A phenylalanine, set on a helix near an aspartate and an arginine, is the landmark of this site on a peptide synthase from Pseudomonadota. The binder is an antibody Fv. Nothing here is measured: the structures are modelled, and every effect on binding is a computed judgement of the modelled interface.

Target, possibly a single domain of the enzyme: MKDKIKKIYSEELNYPALSEQDDFYDVGGHSLIMTKIRKRFISELNLNVPIDSLFRYLTVESLYNHIK

Starting design: VH: QVQLQESGPGLVKPSETLSLTCTVSGGSLDEIRIYWGWIRQPPGKGLEWIGSIADGRHTTYNPSLKSRVTISVDTSKNQFSLKMNSMTAADTAVYYCARIDIVQDEDDDDVLYNIFDYWGQGTLVTVSS VL: QSALTQPPSVSGAPGQRVAISCTGSSANIGAGYGVHWYQQLPRTAPKLLIYGNNKRPSGVPDRFSGSQSGTSASLVITGLQPEDEADYFCQSSEGGGRIIVFGTGTKVTVL

Folding the sequences together gives this model.
């Protein structure tokens, strides 16, 4: 699960070296990318995560720990 | 209620640095889905976004201004600030601070809007010798 | 500086309809970031009037309406009233939502 979440983030951010501790904004994240990530969570992972959770948990690690 | 108040000098000499501060009450600078921004309006002209700060720490700047603009925060005073280097007469304007609410569309969960829902009163900054 | 293009002024008599255009590009309005409108009364800060192309915040009269098509947007004021005399600005985003762009502004004069 975590590796799939990280893959979606790294692809949408166009940042292949993304670590699960990288802050979303520090690596070039912005509001539109966040909605694209959420759309892929629903379509590819069957995860209906509220958008507020993505804004609150700005690392892959922190988001994964919230939804697991 | 969120309130914003600009403070700083109204007169700046050419080539010097403008320094403005926005004091926020009724809200926190690190709220989720809230950004805090600076906007200016030259006399008789439109609005120009200068830059914004998200999550109390991450800045984004207007590309045409970013080489001479810095936005910073002091969370202990609930303030965010603008510094603009190398001021010229073309920088004479009313400067506003504002709250930017990131709103989800009612009909499409995949659409977000950046809207300026609370503004300071504005402060006129004149650049003259 | 890039900005969204608006007519400098429009005018109408009380009770009439006025329309304000906001012209952008495929990088902003045409990218689906939404268009928002602000009313600026004399010597005051702007106030949110319309957001998300056509949505009115609570307290905004229904004589104000907005629309978006392609790379352009429009604000319409019907039943024009003397208190509607103000400057009106459109706003959108570009650069993946990170960059804010404002319109050049339109002065509405009530005759």
């Amino acid at each position: 699960m975590k590796d799939k979440i990280k893959k979606i983030y790294s692809e949408e951010l166009n940042y292949p070296a993304l670590s699960e501790q990288d802050d979303f904004y520090d690596v070039g994240g912005h509001s539109l990318i966040m909605t694209k990530i959420r759309k892929r969570f629903i379509s590819e992972l069957n995860l209906n995560v509220p958008i507020d959770s993505l804004f609150r948990y700005l690392t892959v690690e922190s988001l994964y720990n919230h939804i697991k | 209620q969120v309130q914003l108040q600009e403070s700083g000098p109204g007169l700046v000499k050419p080539s010097e640095t403008l320094s403005l501060t926005c004091t926020v009450s009724g809200g926190s600078l690190d709220e989720i889905r809230i950004y805090w921004g600076w906007i200016r309006q030259p006399p008789g002209k439109g609005l120009e976004w200068i830059g914004s700060i998200a999550d109390g720490r991450h800045t984004t700047y207007n590309p045409s201004l970013k080489s001479r603009v810095t936005i910073s925060v002091d969370t202990s005073k609930n303030q965010f600030s603008l510094k603009m280097n190398s001021m010229t007469a073309a920088d004479t304007a009313v400067y506003y601070c504002a709250r930017i609410d990131i709103v989800q569309d009612e009909d499409d969960d995949d659409v977000l809007y950046n809207i300026f829902d609370y503004w300071g009163q504005g402060t006129l900054v004149t650049v003259s010798s | 500086q890039s900005a969204l293009t608006q007519p400098p002024s429009v005018s109408g008599a009380p009770g009439q309809r006025v329309a304000i255009s906001c012209t952008g590009s495929s990088a902003n309005i045409g990218a689906g970031y939404g268009v928002h409108w602000y009313q600026q009364l004399p010597r005051t800060a702007p106030k949110l009037l319309i957001y998300g192309n056509n949505k009115r915040p609570s307290g905004v009269p229904d004589r104000f309406s907005g629309s978006q098509s392609g790379t352009s947007a429009s604000l319409v004021i019907t039943g024009l009233q003397p208190e509607d005399e103000a400057d009106y600005f459109c706003q959108s985003s570009e650069g993946g939502g990170r960059i804010i762009v404002f319109g050049t502004g339109t002065k509405v004069t009530v005759l």

Numbering runs sequentially along each chain. H: and L: mark the binder's heavy and light chains, and unprefixed residues belong to the target.

At the start, CDR-H1 and CDR-H3 meet around the landmark, Phe55. CDR-H2 faces Asp23 and Tyr25, while the light chain touches His30 and Leu32. Each variant is built on the best design so far and compared with it.

## Variant 1

Problem: What do H:R33H, H:H58W and H:Q104V do to the starting design?

Solution: The variant is predicted to bind far worse and is dropped. No reliable pose emerges, so only the old contacts are known: H:Arg33 with Asp52 and Phe55, H:His58 with Tyr25, and H:Gln104 with Ile51. Histidine, shorter and mostly neutral, is probably a poor substitute in the salt bridge to Asp52.

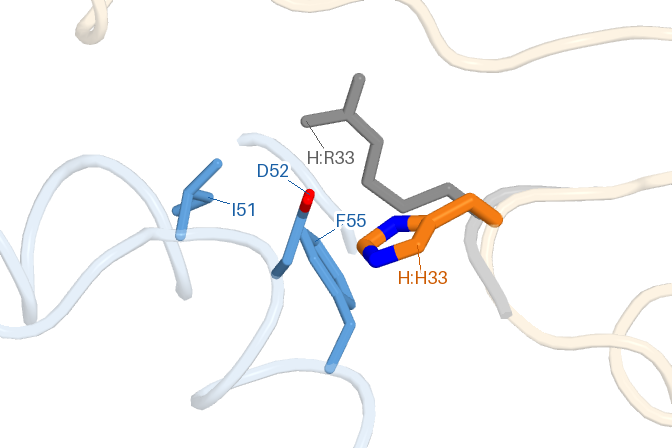
H:R33H beside Ile51, Asp52 and Phe55, with the old side chain gray, the new one orange and the target's residues blue. The close-ups each come from a single predicted structure, whose polar contacts are dashed; the description keeps to bonds found in a majority of the models.

## Variant 2

Problem: How does the design fare with H:Y35Q and L:G95E?

Solution: It is predicted to bind better, and both changes are kept. H:Tyr35 lay against Tyr25 and hydrogen-bonded to it, whereas glutamine only grazes Tyr25 and Ser31. In CDR-L3, a faint contact with His30 becomes a backbone hydrogen bond from L:Glu95, and L:Gly96 gains a main-chain bond with Leu32. H:Asp55 no longer sits close to the like-charged Asp23, though H:Leu112 loses Ser31. Better seating of the light-chain loop and less repulsion may outweigh the losses.

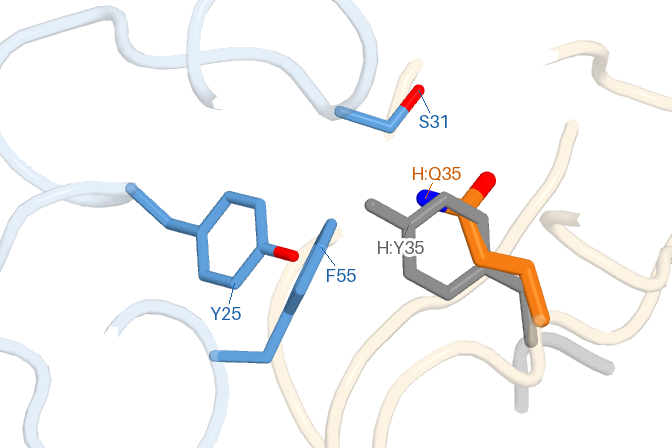
H:Y35Q with Tyr25, Ser31 and Phe55.

## Variant 3

Problem: What follows from H:A54I, H:D55N and L:R98T?

Solution: This variant scores above the best design so far and replaces it. H:Ile54 offers Tyr25 more hydrocarbon than alanine did, and L:Thr98 keeps arginine's contact with His30. H:Asn55 only brushes Leu58, but it removes a negative charge from a loop facing acidic residues. That may help H:Arg57, which now pairs with Asp26 as well as Asp23. H:Leu112 regains Ser31 as H:Ile102 and H:Asn114 lose it, and L:Tyr33 eases off Leu32.

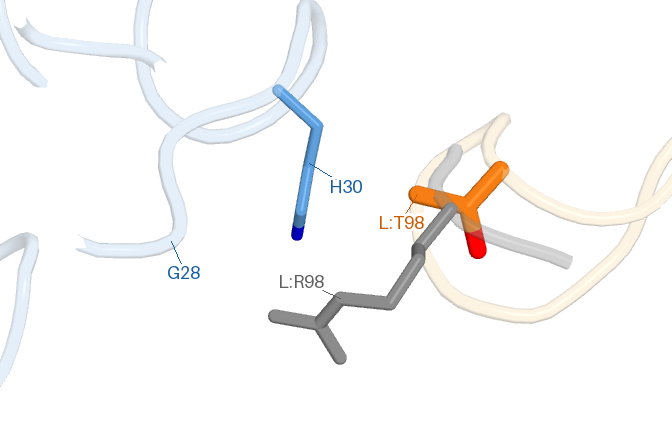
L:R98T with Gly28 and His30.

## Variant 4

Problem: What happens when H:I54F and H:I102F put rings opposite the target's aromatic residues?

Solution: Predicted binding is weaker, so both isoleucines stay. H:Phe54 still meets Tyr25. H:Phe102 keeps Phe55 and reaches Ser31, which H:Leu112 loses. The rigid rings may crowd their neighbours, although the contacts show little obvious damage.

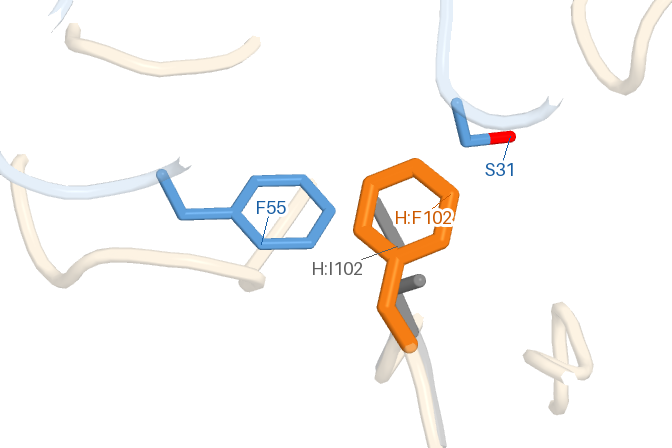
H:I102F with Ser31 and Phe55.

## Variant 5

Problem: What is the effect of H:I54L, H:F116I, L:Y33F and L:E95D?

Solution: The design is predicted to bind more tightly, and all four changes carry forward. Leucine rests against Tyr25 as isoleucine did. H:116 has no lasting target contact before or after, L:33 gives up a marginal one with Leu32, and L:95 skims His30 with either acid. The contacts do not explain the gain.

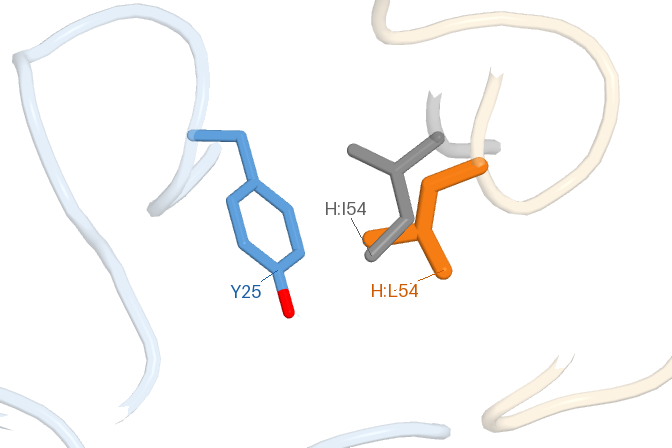
H:I54L with Tyr25.

## Variant 6

Problem: How do H:I32F, H:R57L, L:G96D and L:T98Q affect the interface?

Solution: The variant scores far below the best design so far and is discarded. H:Phe32 and L:Gln98 keep their predecessors' partners, but H:Leu57 cannot form arginine's salt bridges with Asp23 and Asp26. L:Asp96 leans on His30 and Leu32 without glycine's backbone hydrogen bonds, and H:Leu112 loses Ser31. The missing polar anchors are the likeliest cost.

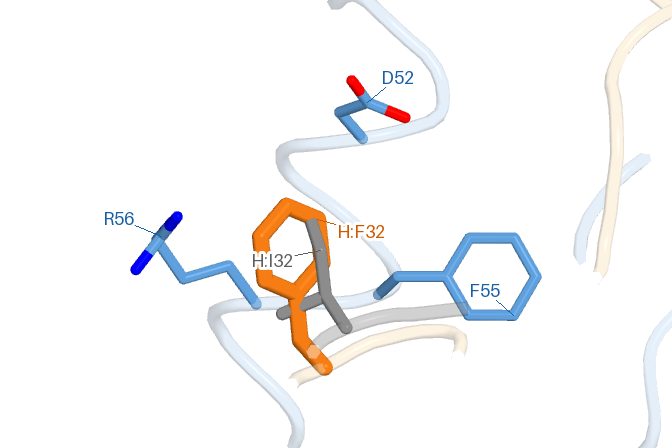
H:I32F with Asp52, Phe55 and Arg56.

## Variant 7

Problem: What comes of combining H:I32H, H:R33F and L:G96L?

Solution: The combination is predicted to bind much more weakly and is set aside. Its placement on the target is too uncertain to read. H:Ile32 previously met Asp52 and Arg56. Phenylalanine cannot replace the charge that H:Arg33 offered Asp52, and leucine adds bulk where L:Gly96 approached the target's backbone. Any of these could contribute.

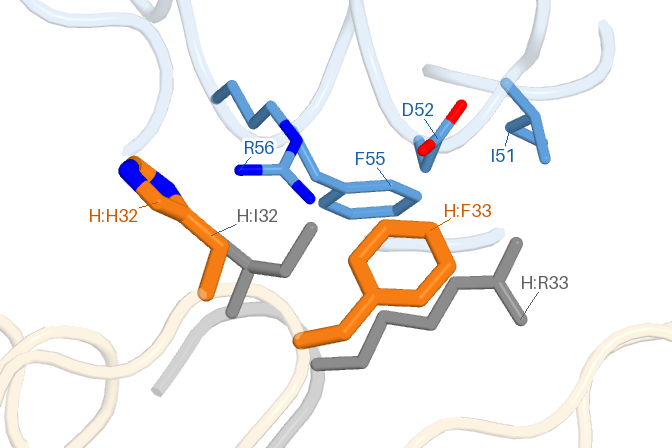
H:R33F and H:I32H with Ile51, Asp52, Phe55 and Arg56.

## Variant 8

Problem: Where do H:E31G, H:I32P, H:N55L and H:I102V leave the design?

Solution: It is predicted to bind far worse, and none of the changes is kept. H:Pro32 trades Asp52 for Phe55 while retaining Arg56, and the shorter H:Val102 hardly reaches Phe55. H:31 stays clear of the target and H:55 remains marginal. Thinner cover of Phe55 from CDR-H3 may matter, as may a glycine and proline reshaping CDR-H1.

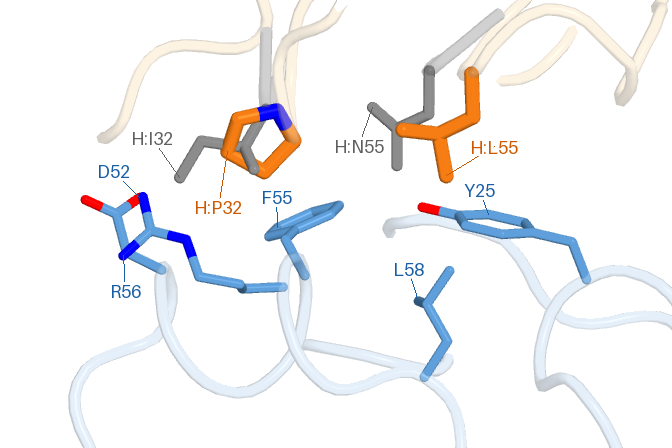
H:I32P and H:N55L with Tyr25, Asp52, Phe55, Arg56 and Leu58.

## Variant 9

Problem: What do H:I32Y, H:D110E and L:G96E achieve together?

Solution: They score below the best design so far, which stands. H:Tyr32 adds hydrogen bonds to Asp52 and Arg56 and touches Phe55. However, H:Asp110 formed a salt bridge with Arg38 and lay against Lys39, and the longer glutamate only skims that helix. L:Glu96 still hydrogen-bonds to His30 but loses the main-chain bond with Leu32. These losses seem to outweigh whatever tyrosine adds.

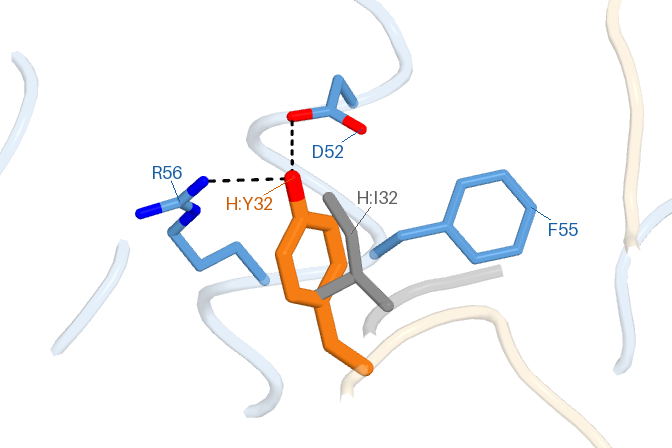
H:I32Y with Asp52, Phe55 and Arg56.

## Variant 10

Problem: What if H:D110E and L:G96E are paired with H:R57H instead?

Solution: This variant is predicted to bind worse and is not adopted. H:His57 has no stable contact where arginine paired with Asp23 and Asp26. H:Glu110 forms a salt bridge with Lys39 in place of Arg38, so equal charge does not guarantee the same partner. L:Glu96 bonds to His30 but loses Leu32, and H:Gln104 leaves Ile51. The new salt bridge apparently cannot compensate.

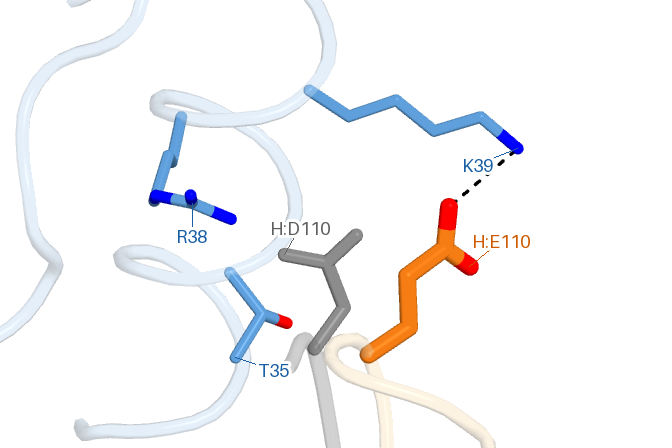
H:D110E with Thr35, Arg38 and Lys39.

## Variant 11

Problem: How does the design respond to H:R33S, H:D110N and L:G96A?

Solution: Predicted binding is much weaker, and the changes are dropped. H:Ser33 touches Phe55 but loses the salt bridge with Asp52. H:Asn110 keeps Lys39 and offers Arg38 a hydrogen bond in place of a charge pair. Even the small L:Ala96 lacks glycine's backbone bonds, merely resting on Leu32. Staying in contact seems insufficient when the polar interactions weaken.

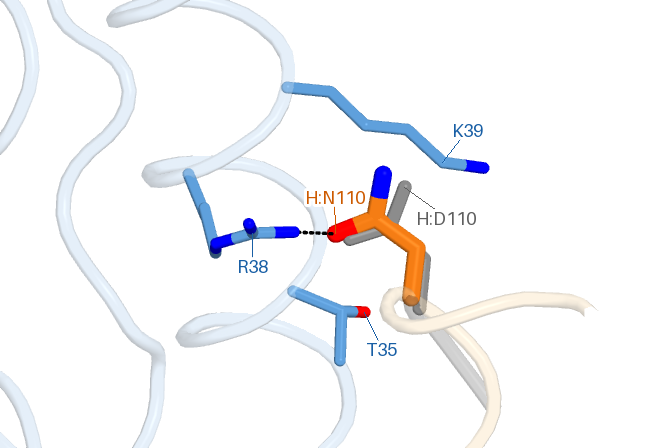
H:D110N with Thr35, Arg38 and Lys39.

## Variant 12

Problem: What results from H:I102A, H:L112F and L:T98Y?

Solution: The variant scores far below the best design so far and goes no further. H:Ala102 falls short of Phe55, and H:Phe112 keeps Ser31 and Thr35 but exchanges Phe55 for Ile51. H:Gln104 loses Ile51, and H:Asp109 and H:Asp110 lose Arg38, the latter pairing with Lys39. L:Tyr98 adds Tyr25 to its His30 contact. CDR-H3 appears to have shifted, giving up its hydrophobic hold on Phe55.

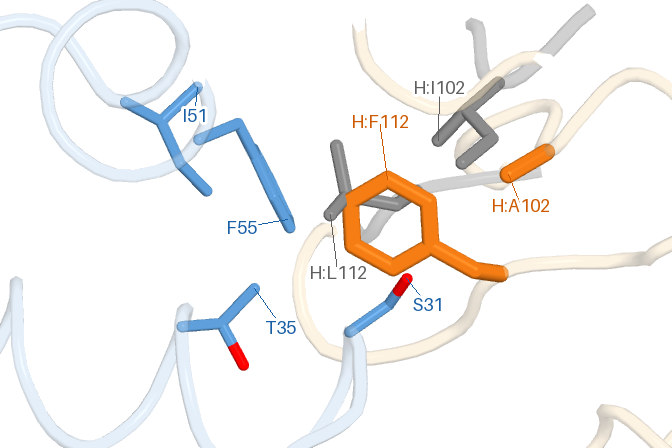
H:L112F and H:I102A with Ser31, Thr35, Ile51 and Phe55.

## Variant 13

Problem: What happens when H:Q35Y and L:F33Y restore the original tyrosines alongside H:L54R?

Solution: The design is predicted to bind more weakly, so the best design so far is unchanged. The tyrosines, replacing residues that had no lasting contact, only graze Tyr25 and Leu32 respectively. H:Arg54 keeps Tyr25 and adds a hydrogen bond to the backbone of Phe55. Placing a charge in leucine's nonpolar position may cost more than that bond returns.

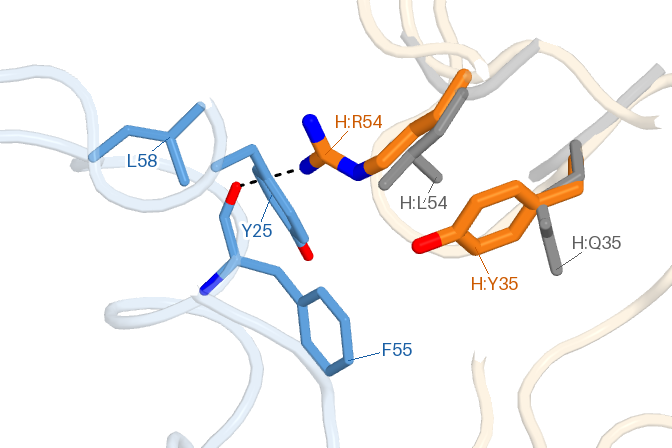
H:L54R and H:Q35Y with Tyr25, Phe55 and Leu58.

## Variant 14

Problem: What is the outcome of H:H58Y, H:D101R and L:T98S?

Solution: The variant is predicted to bind better and becomes the best design so far. H:His58 lay against Tyr25 alone, while tyrosine also reaches Asp23 and Leu58 and hydrogen-bonds to Asp23. A ring with a hydroxyl suits this partly greasy, partly acidic patch and plausibly helps, though it is not tested alone. H:101 has no stable target contact with either charge, and L:Ser98 touches His30 more lightly than threonine did.

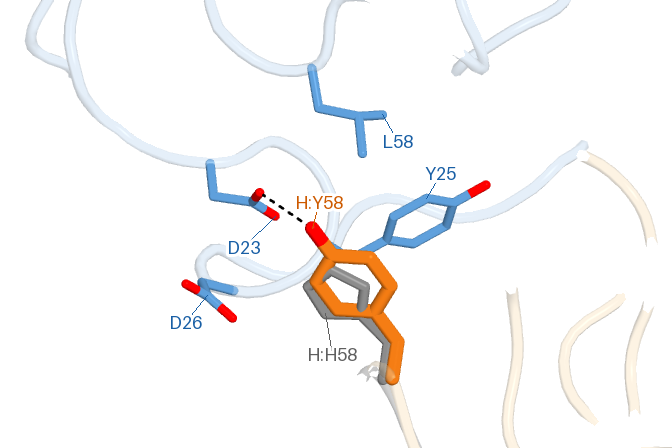
H:H58Y with Asp23, Tyr25, Asp26 and Leu58.

## Variant 15

Problem: How do H:R57K, H:Y58S and H:D110Q fare?

Solution: They are predicted to make binding far weaker and are not retained. H:Lys57 pairs with Asp23 but not Asp26, perhaps because it lacks arginine's broad, forked head. H:Ser58 keeps only Tyr25, and the neutral H:Gln110 keeps Lys39 but loses Arg38. L:Gly96 also loses a main-chain bond with Ser31. The interface appears to loosen in several places at once.

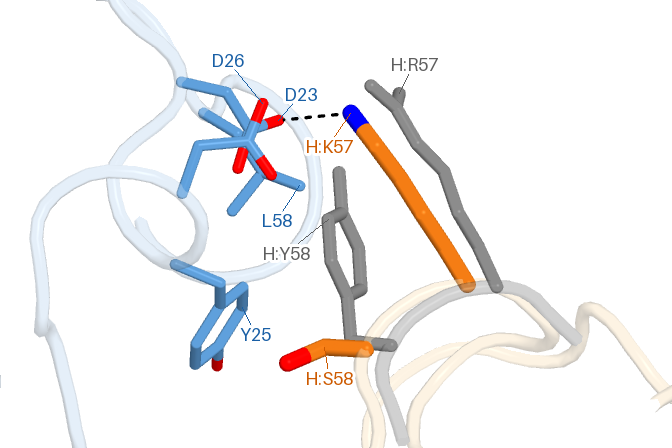
H:Y58S and H:R57K with Asp23, Tyr25, Asp26 and Leu58.

## Variant 16

Problem: What do H:L54P, H:I102L and L:G96R do?

Solution: The variant scores far below the best design so far and is discarded. No dependable pose is found, so explanations are tentative. Proline could distort CDR-H2 where leucine met Tyr25, and H:Leu102 may fit Phe55 differently from isoleucine. Arginine adds a long side chain where L:Gly96 made backbone bonds with His30, Ser31 and Leu32.

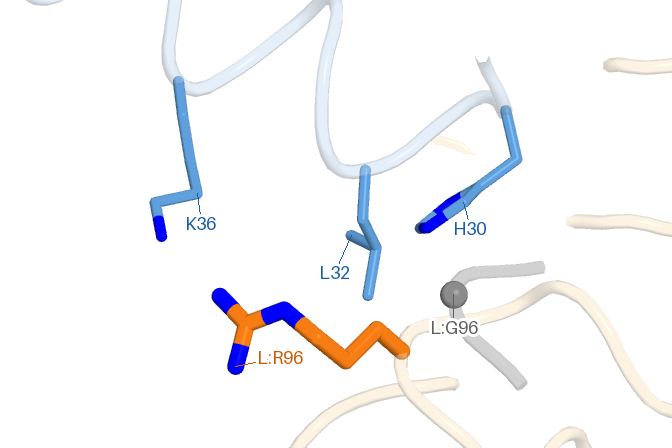
L:G96R with His30, Leu32 and Lys36.

## The resulting design

Variant 14 is the overall best. It is predicted to bind far better than the start, with a confidently modelled interface. Relative to the start, it carries H:Y35Q, H:A54L, H:D55N, H:H58Y, H:D101R, H:F116I, L:Y33F, L:G95D and L:R98S.

Final design: VH: QVQLQESGPGLVKPSETLSLTCTVSGGSLDEIRIQWGWIRQPPGKGLEWIGSILNGRYTTYNPSLKSRVTISVDTSKNQFSLKMNSMTAADTAVYYCARIRIVQDEDDDDVLYNIIDYWGQGTLVTVSS VL: QSALTQPPSVSGAPGQRVAISCTGSSANIGAGFGVHWYQQLPRTAPKLLIYGNNKRPSGVPDRFSGSQSGTSASLVITGLQPEDEADYFCQSSEDGGSIIVFGTGTKVTVL

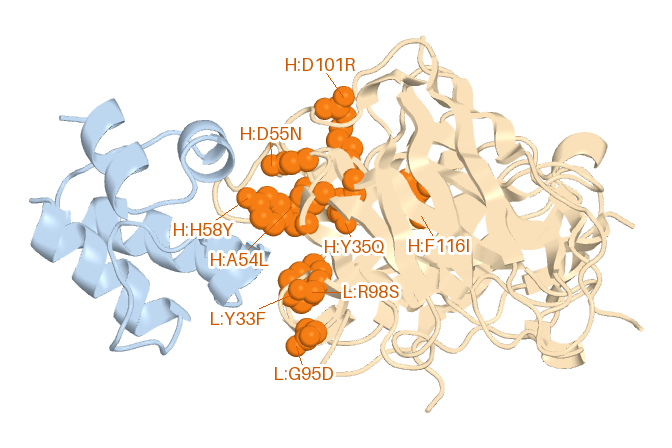
The whole final complex, with the target pale blue, the binder pale orange and the side chains that differ from the start as orange spheres.

## What this target wants

Every variant combines several changes, so these preferences are inferred from patterns.

Around Phe55, the predictions favor medium-sized aliphatic side chains: H:Ile32, H:Ile102 and H:Leu112, with H:Gln104 beside Ile51. At Tyr25 they favor leucine at H:54 and tyrosine at H:58, whose hydroxyl reaches Asp23.

They also favor matched charges with the right reach: H:Arg33 for Asp52, H:Arg57 for Asp23 and Asp26, and H:Asp109 and H:Asp110 for Arg38. A neutral H:55 avoids repelling the acidic patch.

Near His30, Ser31 and Leu32, they favor glycine at L:96, which allows close backbone hydrogen bonding. Every variant with a side chain there is predicted to bind worse.

The changes to avoid, on these predictions, are extra bulk or truncation around Phe55, proline at H:32 or H:54, and replacement of H:Arg33, H:Arg57 or H:Asp110, even by a residue of the same charge.